# Fitting a nanobody to the mixed surface of NusA

How does a binder grip a surface where charged and greasy groups lie side by side? This site on the probable transcription termination protein NusA, from Candidatus Thermoplasmatota, combines strands bearing acidic and small polar residues with helices that expose hydrocarbon among positive charges.

Target sequence: MADIRFNEETLRYVSLFQRVTRSTVKDCLDTPEGIIFVVSQGEGGKAIGRGGKNVSRLKDTLNKDVHVIEYSPIPEQFLRNIFRSYKIKSVEIEKMEKGMHATVSVDAVQKGMAIGRDARNLRIAQELMSRHHKIDSVSIA

Starting nanobody: QVQLVESGGALVQPGGSLRLSCAASGFTLRNYLMRWYRQAPGKEREWVAGMPPLKDSASYEDSVKGRFTISRDDARNTVYLQMNSLKPEDTAVYYCNVRLDRQYWGQGTQVTVSS

Computed backbone of the complex, before any changes:
Amino acid sequence: MADIRFNEETLRYVSLFQRVTRSTVKDCLDTPEGIIFVVSQGEGGKAIGRGGKNVSRLKDTLNKDVHVIEYSPIPEQFLRNIFRSYKIKSVEIEKMEKGMHATVSVDAVQKGMAIGRDARNLRIAQELMSRHHKIDSVSIA
Amino acid sequence: QVQLVESGGALVQPGGSLRLSCAASGFTLRNYLMRWYRQAPGKEREWVAGMPPLKDSASYEDSVKGRFTISRDDARNTVYLQMNSLKPEDTAVYYCNVRLDRQYWGQGTQVTVSS
């Protein structure tokens, strides 16, 4: 598992997030589209809060969009958590000649949105899978 | 419709160089795992090189490492295989491959390295 380090600004985000949500942060990515918090398994709902109140409060306080992803020690489940907003048909992880590849199959009409503009969502998913599961290759089919 | 078209195969002398191209249509090449395979006469198709989605990292079969380089040009939706220091054992039909909903293959391009 990759060693997760936070710079001073990220540590501030993590500290605030943990105070507001009472959830444990396993990873934090500061992206142009907002801050992504990966929370411990089982803490996704608590982190979001009833009616999304915790996420809304964090957005106002940080003046940035906030996204919550629940960690899973199971790679297939972590990919399902990353893409939970989409209709996932299957998640397949296969051994390649060098390393592993994950294919997330989604409903055809959602494929473009799941990949995201300039492949932003795919890039984030690939980064998280690399950091947490040592899977450097992810595609959406 | 998904299509892969390889080109650039030729007859070259040992020690020579070639660049193979694989033009892709029907999908955005950068978003998928792109691989090169080769098949010599009487042998099974073997993996040569791979390039994961979005990244510039690459992986290679041991016998070609240091001699072959996979790369891509997103603007032309094309993946390349630069082959240097060619040897007679590199003689094969070279195939481009992508995994989408299933595996897709090009028709191949013949590389012949005369001893």

Residues are numbered sequentially along each chain, not by an antibody scheme. All structures and binding effects here come from computer prediction, not from experiment. Each round mutates the reference, the best design so far, and is compared with it.

## Round 1

What does Asn31Leu do in the binder's CDR1 loop?

Prediction: Computed binding goes up. Asn31 lies against target Leu122, whereas leucine rests on target Ile115. A nonpolar side chain probably suits this greasy helical patch better than an amide. The mutant becomes the reference.

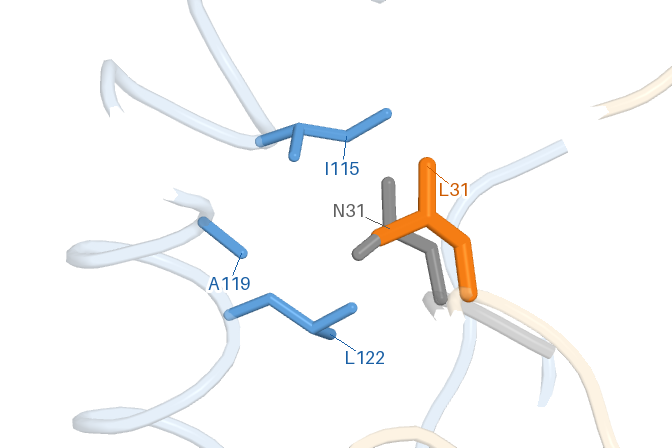
Asn31Leu near target Ile115, Ala119 and Leu122, with the old side chain gray, the new one orange and target residues blue. Each close-up shows one of several predicted models, with close polar atoms joined by dashes; a bond that most other predictions lack is treated as absent in the text.

## Round 2

What follows from Tyr32Arg in CDR1 with Pro52Phe in CDR2?

Prediction: The pair is predicted to destabilize the complex greatly. In the reference, Tyr32 lies on target Ser139 and hydrogen-bonds to target Lys111 and the Ile140 backbone, while Pro52 touches target Ser137. The mutant has no reliable pose, so charge repulsion at 32 and crowding at 52 are only possibilities.

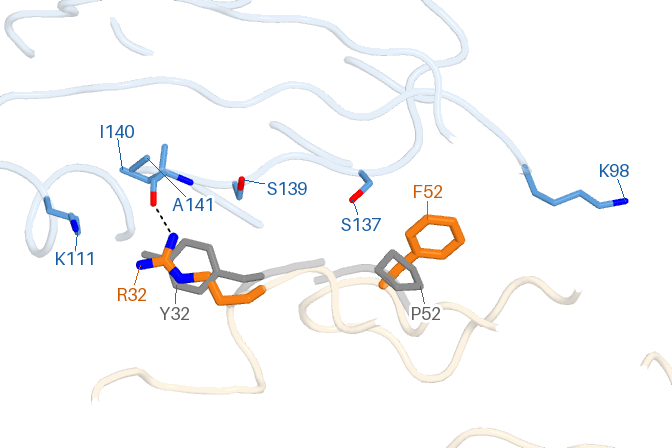
Tyr32Arg/Pro52Phe near target Lys111, Ser137, Ser139 and Ile140.

## Round 3

How does Arg99Asn fare in CDR3?

Prediction: Computed binding drops sharply. Arg99 forms salt bridges with target Glu92 and Glu94; asparagine manages only a hydrogen bond to Glu94. A short, neutral amide seems a poor partner for this acidic patch.

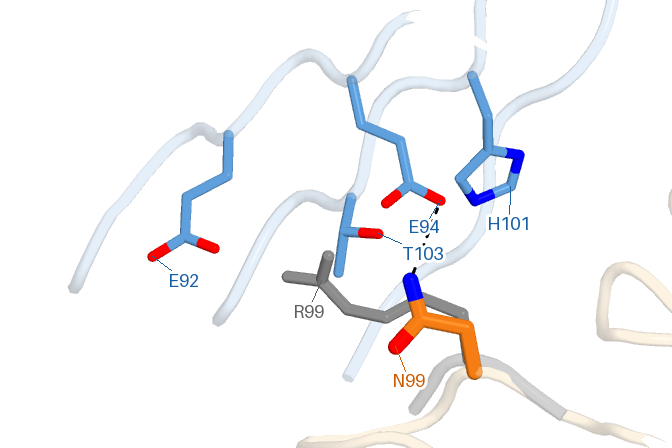
Arg99Asn near target Glu92 and Glu94.

## Round 4

What happens with Leu33Phe/Ser59Gly, in CDR1 and CDR2?

Prediction: This mutant is predicted to bind much more weakly. Leu33 sits against target Met96 and His101, but phenylalanine keeps only Met96. Glycine gives up serine's contact with target Lys98, and binder Asp62 loses its salt bridge to that lysine. Either mutation could be responsible.

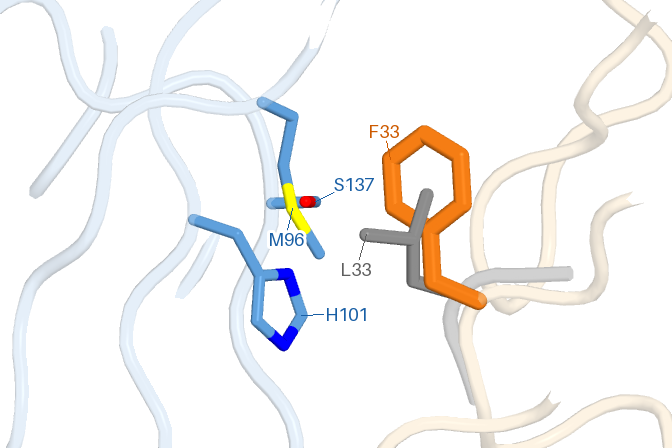
Leu33Phe near target Met96, His101 and Ser137.

## Round 5

What is the effect of Lys55Tyr in CDR2?

Prediction: Computed binding goes down a long way. Both side chains touch target Gln126, but only lysine hydrogen-bonds to the backbone of target Asp136. That bond, and a positive charge near an acidic residue, probably matter more than a ring's added surface.

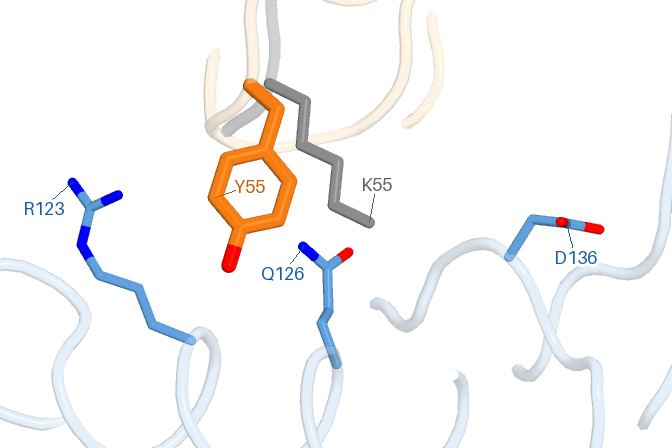
Lys55Tyr near target Arg123, Gln126 and Asp136.

## Round 6

What about Pro53Asn/Lys55Tyr, both in CDR2?

Prediction: The complex is predicted to be far less stable. Pro53 normally nestles against target His101 and Ser137, its backbone hydrogen-bonded to target Gln126. No dependable pose emerges for the mutant. Since Lys55Tyr is costly alone, the share due to Pro53Asn is unclear.

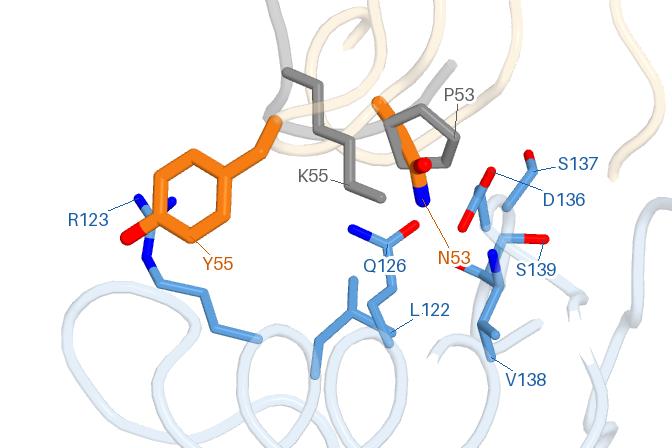
Pro53Asn/Lys55Tyr laid onto the reference pose, near target Gln126, Asp136 and Ser137.

## Round 7

How does the binder respond to Tyr32Ile/Leu54Phe, in CDR1 and CDR2?

Prediction: It is predicted to bind far more weakly. Isoleucine only grazes Tyr32's partners and cannot make its side-chain hydrogen bonds. Phenylalanine keeps Leu54's contacts with target Ala119, Leu122 and Arg123 and adds Gln126. Elsewhere, binder Leu31 leaves target Ile115 and binder Pro53 loses its backbone bond. This round cannot separate the mutations' effects.

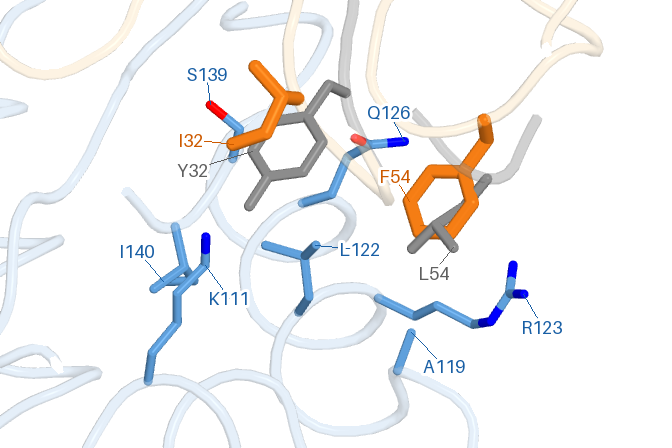
Tyr32Ile/Leu54Phe near target Lys111, Leu122, Arg123 and Ser139.

## Round 8

What comes of Arg35Lys in CDR1 with Pro53Ile in CDR2?

Prediction: Computed binding falls steeply. Arg35 pairs with target Glu97 in the reference. Lysine keeps the charge with less reach, while isoleucine removes the proline ring beside target His101. The mutant's placement is too uncertain to show which matters.

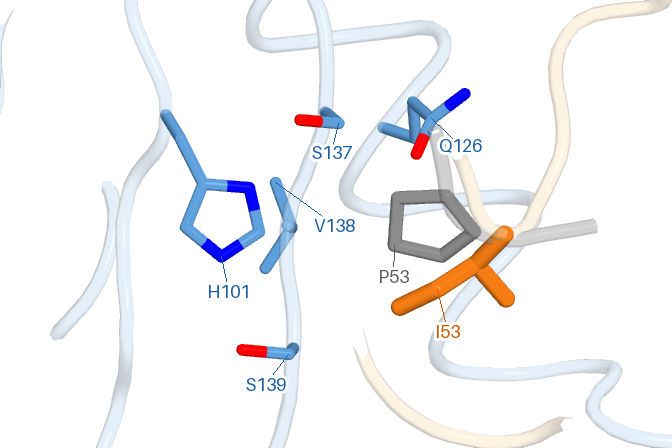
Pro53Ile near target His101, Gln126 and Ser137.

## Round 9

What does Pro53Ser do alone in CDR2?

Prediction: It is predicted to destabilize the complex severely. Serine keeps the backbone bond to target Gln126 and adds hydrogen bonds involving target Gln126, Ser137 and Val138, but loses the packing against His101 and Ser137. Proline's fit and rigidity may outweigh polar bonds that must compete with water.

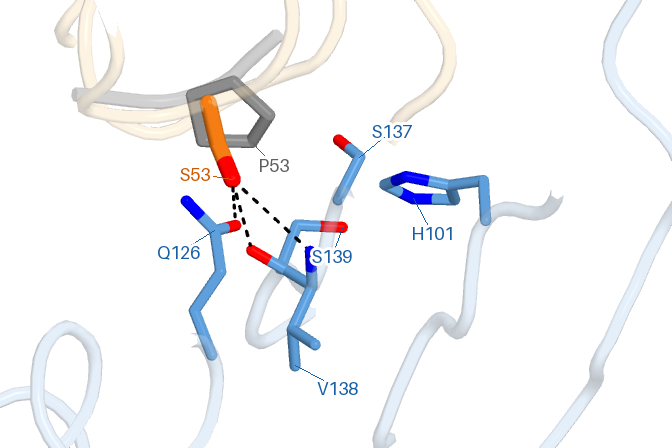
Pro53Ser near target His101, Gln126, Ser137 and Val138.

## Round 10

Where does Arg99Gln in CDR3 leave the design?

Prediction: Computed binding goes down heavily. Glutamine loses arginine's salt bridges and merely brushes target Glu94, His101, Thr103 and Ser139, although binder Arg35 now reaches Glu94. With both amides faring poorly, the missing positive charge is the likely cause.

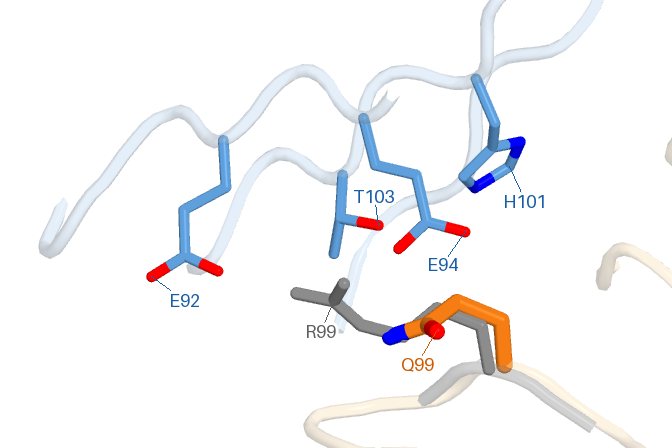
Arg99Gln near target Glu92, Glu94, His101 and Thr103.

## Round 11

How does Leu31Val compare in CDR1?

Prediction: The valine design is predicted to bind more weakly. It touches target Leu122 as well as leucine's partner Ile115, so the contacts alone do not explain the loss. Leucine's longer reach may give a snugger fit.

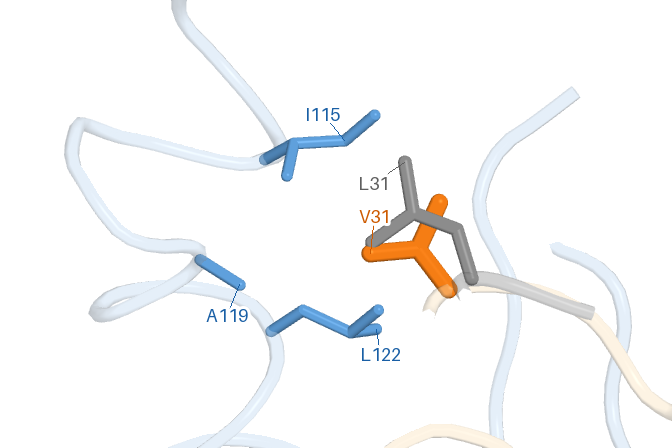
Leu31Val near target Ile115, Ala119 and Leu122.

## Round 12

What does Tyr32Ile do by itself in CDR1?

Prediction: Computed binding declines greatly. Isoleucine scarcely reaches target Ser139, and the hydrogen bonds to target Lys111 and Ile140 vanish. Binder Pro53 also loses its hold on target Gln126 and Ser137, suggesting that tyrosine helps seat the neighboring loop. This mutation could by itself account for round 7.

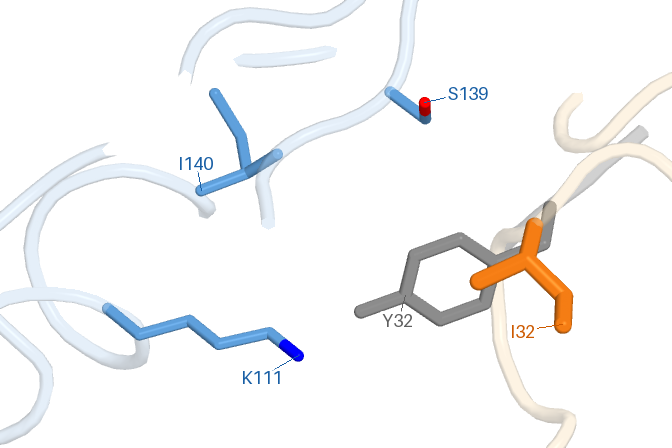
Tyr32Ile near target Lys111, Ser139 and Ile140.

## Round 13

What results from Tyr32Lys/Leu54Tyr, in CDR1 and CDR2?

Prediction: Much weaker binding is predicted. The mutant lacks a trustworthy pose, leaving the cause open. Lysine removes the tyrosine ring and could repel target Lys111, while the new tyrosine might crowd the helix around target Leu122.

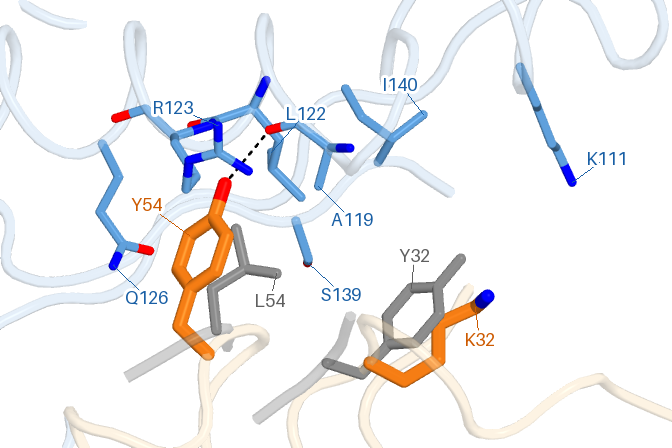
Tyr32Lys/Leu54Tyr near target Lys111, Leu122, Arg123 and Ser139.

## Round 14

How does Arg99Lys/Asp101Glu play out in CDR3?

Prediction: The pair is predicted to stabilize the complex. Lysine preserves the salt bridges to target Glu92 and Glu94, and binder residue 101 only skims target Ala141 either way. Keeping the charge fits the earlier rounds, but unchanged contacts do not explain the gain. Both mutations enter the reference.

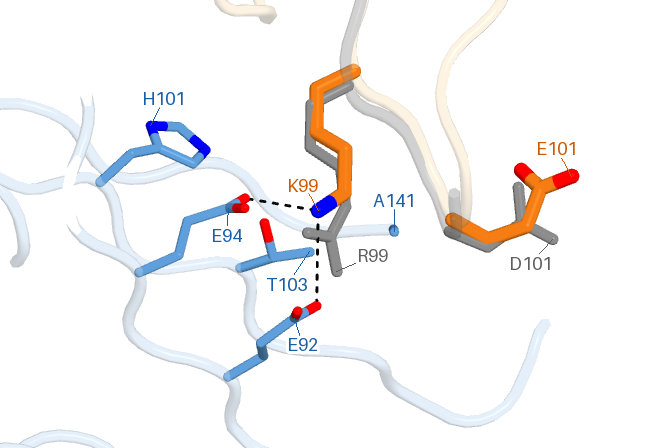
Arg99Lys/Asp101Glu near target Glu92, Glu94 and Ala141.

## Round 15

What is the effect of Thr28Ile in CDR1 with Glu101Asp in CDR3?

Prediction: Computed binding stays about level, and the reference stands. Binder residue 28 has no lasting target contact in either form, and aspartate, like glutamate, hardly meets target Ala141. This hints that Lys99 supplies the previous gain, though Thr28Ile prevents a clean comparison.

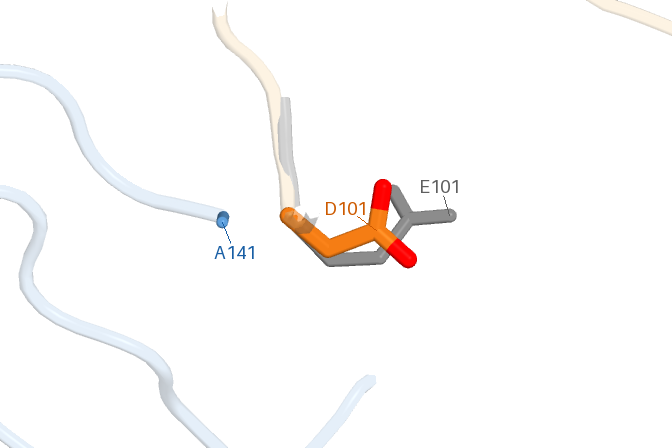
Glu101Asp near target Ala141.

## Round 16

What happens with Tyr32Leu/Pro53His, in CDR1 and CDR2?

Prediction: The design is predicted to bind far more weakly. Its pose is unreliable, so new contacts cannot be read. Leucine lacks tyrosine's hydrogen-bonding hydroxyl and histidine lacks proline's backbone constraint; either loss may contribute.

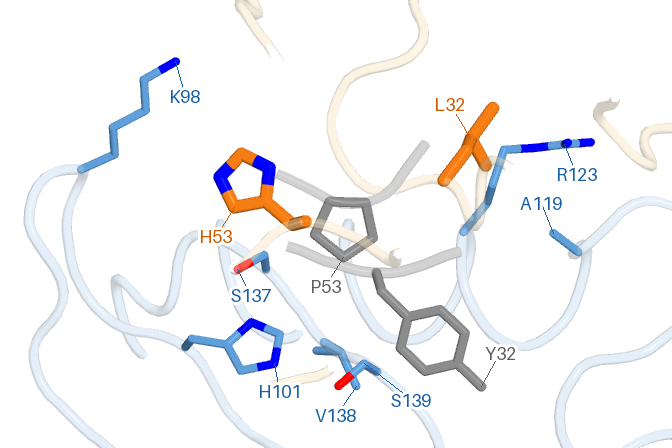
Tyr32Leu/Pro53His near target His101, Ser137 and Ser139.

## What does this target want from a binder?

The best design is the round 14 reference, Asn31Leu/Arg99Lys/Asp101Glu. It has a confidently modelled interface and is predicted to bind far more tightly than the starting nanobody.

Final sequence: QVQLVESGGALVQPGGSLRLSCAASGFTLRLYLMRWYRQAPGKEREWVAGMPPLKDSASYEDSVKGRFTISRDDARNTVYLQMNSLKPEDTAVYYCNVKLERQYWGQGTQVTVSS

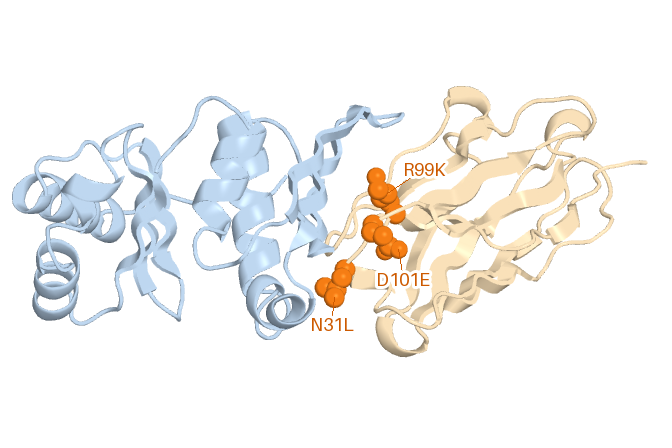
The final complex, with the target pale blue, the binder pale orange and side chains that differ from the start as orange spheres.

The predictions favor leucine at binder position 31 against target Ile115, and a positive charge at 99 facing target Glu92 and Glu94, with lysine in the best design. They also favor Tyr32 for its ring and hydrogen bonding, Pro53 for its compact fit against target His101 and Ser137, and Lys55 for its bond to the target's Asp136 backbone.

Binder Leu33, Pro52 and Leu54 add nonpolar packing, Arg35 pairs with target Glu97, and Ser59 meets target Lys98. These are mutated only in pairs, so their individual needs remain uncertain. Binder positions 28 and 101 appear tolerant of the changes tried.

The predictions argue against neutral amides at 99, valine at 31, tyrosine at 55, and replacing Tyr32 or Pro53. They also warn against judging by added contacts: Ser53 and Val31 each reach new partners, yet computed binding goes down.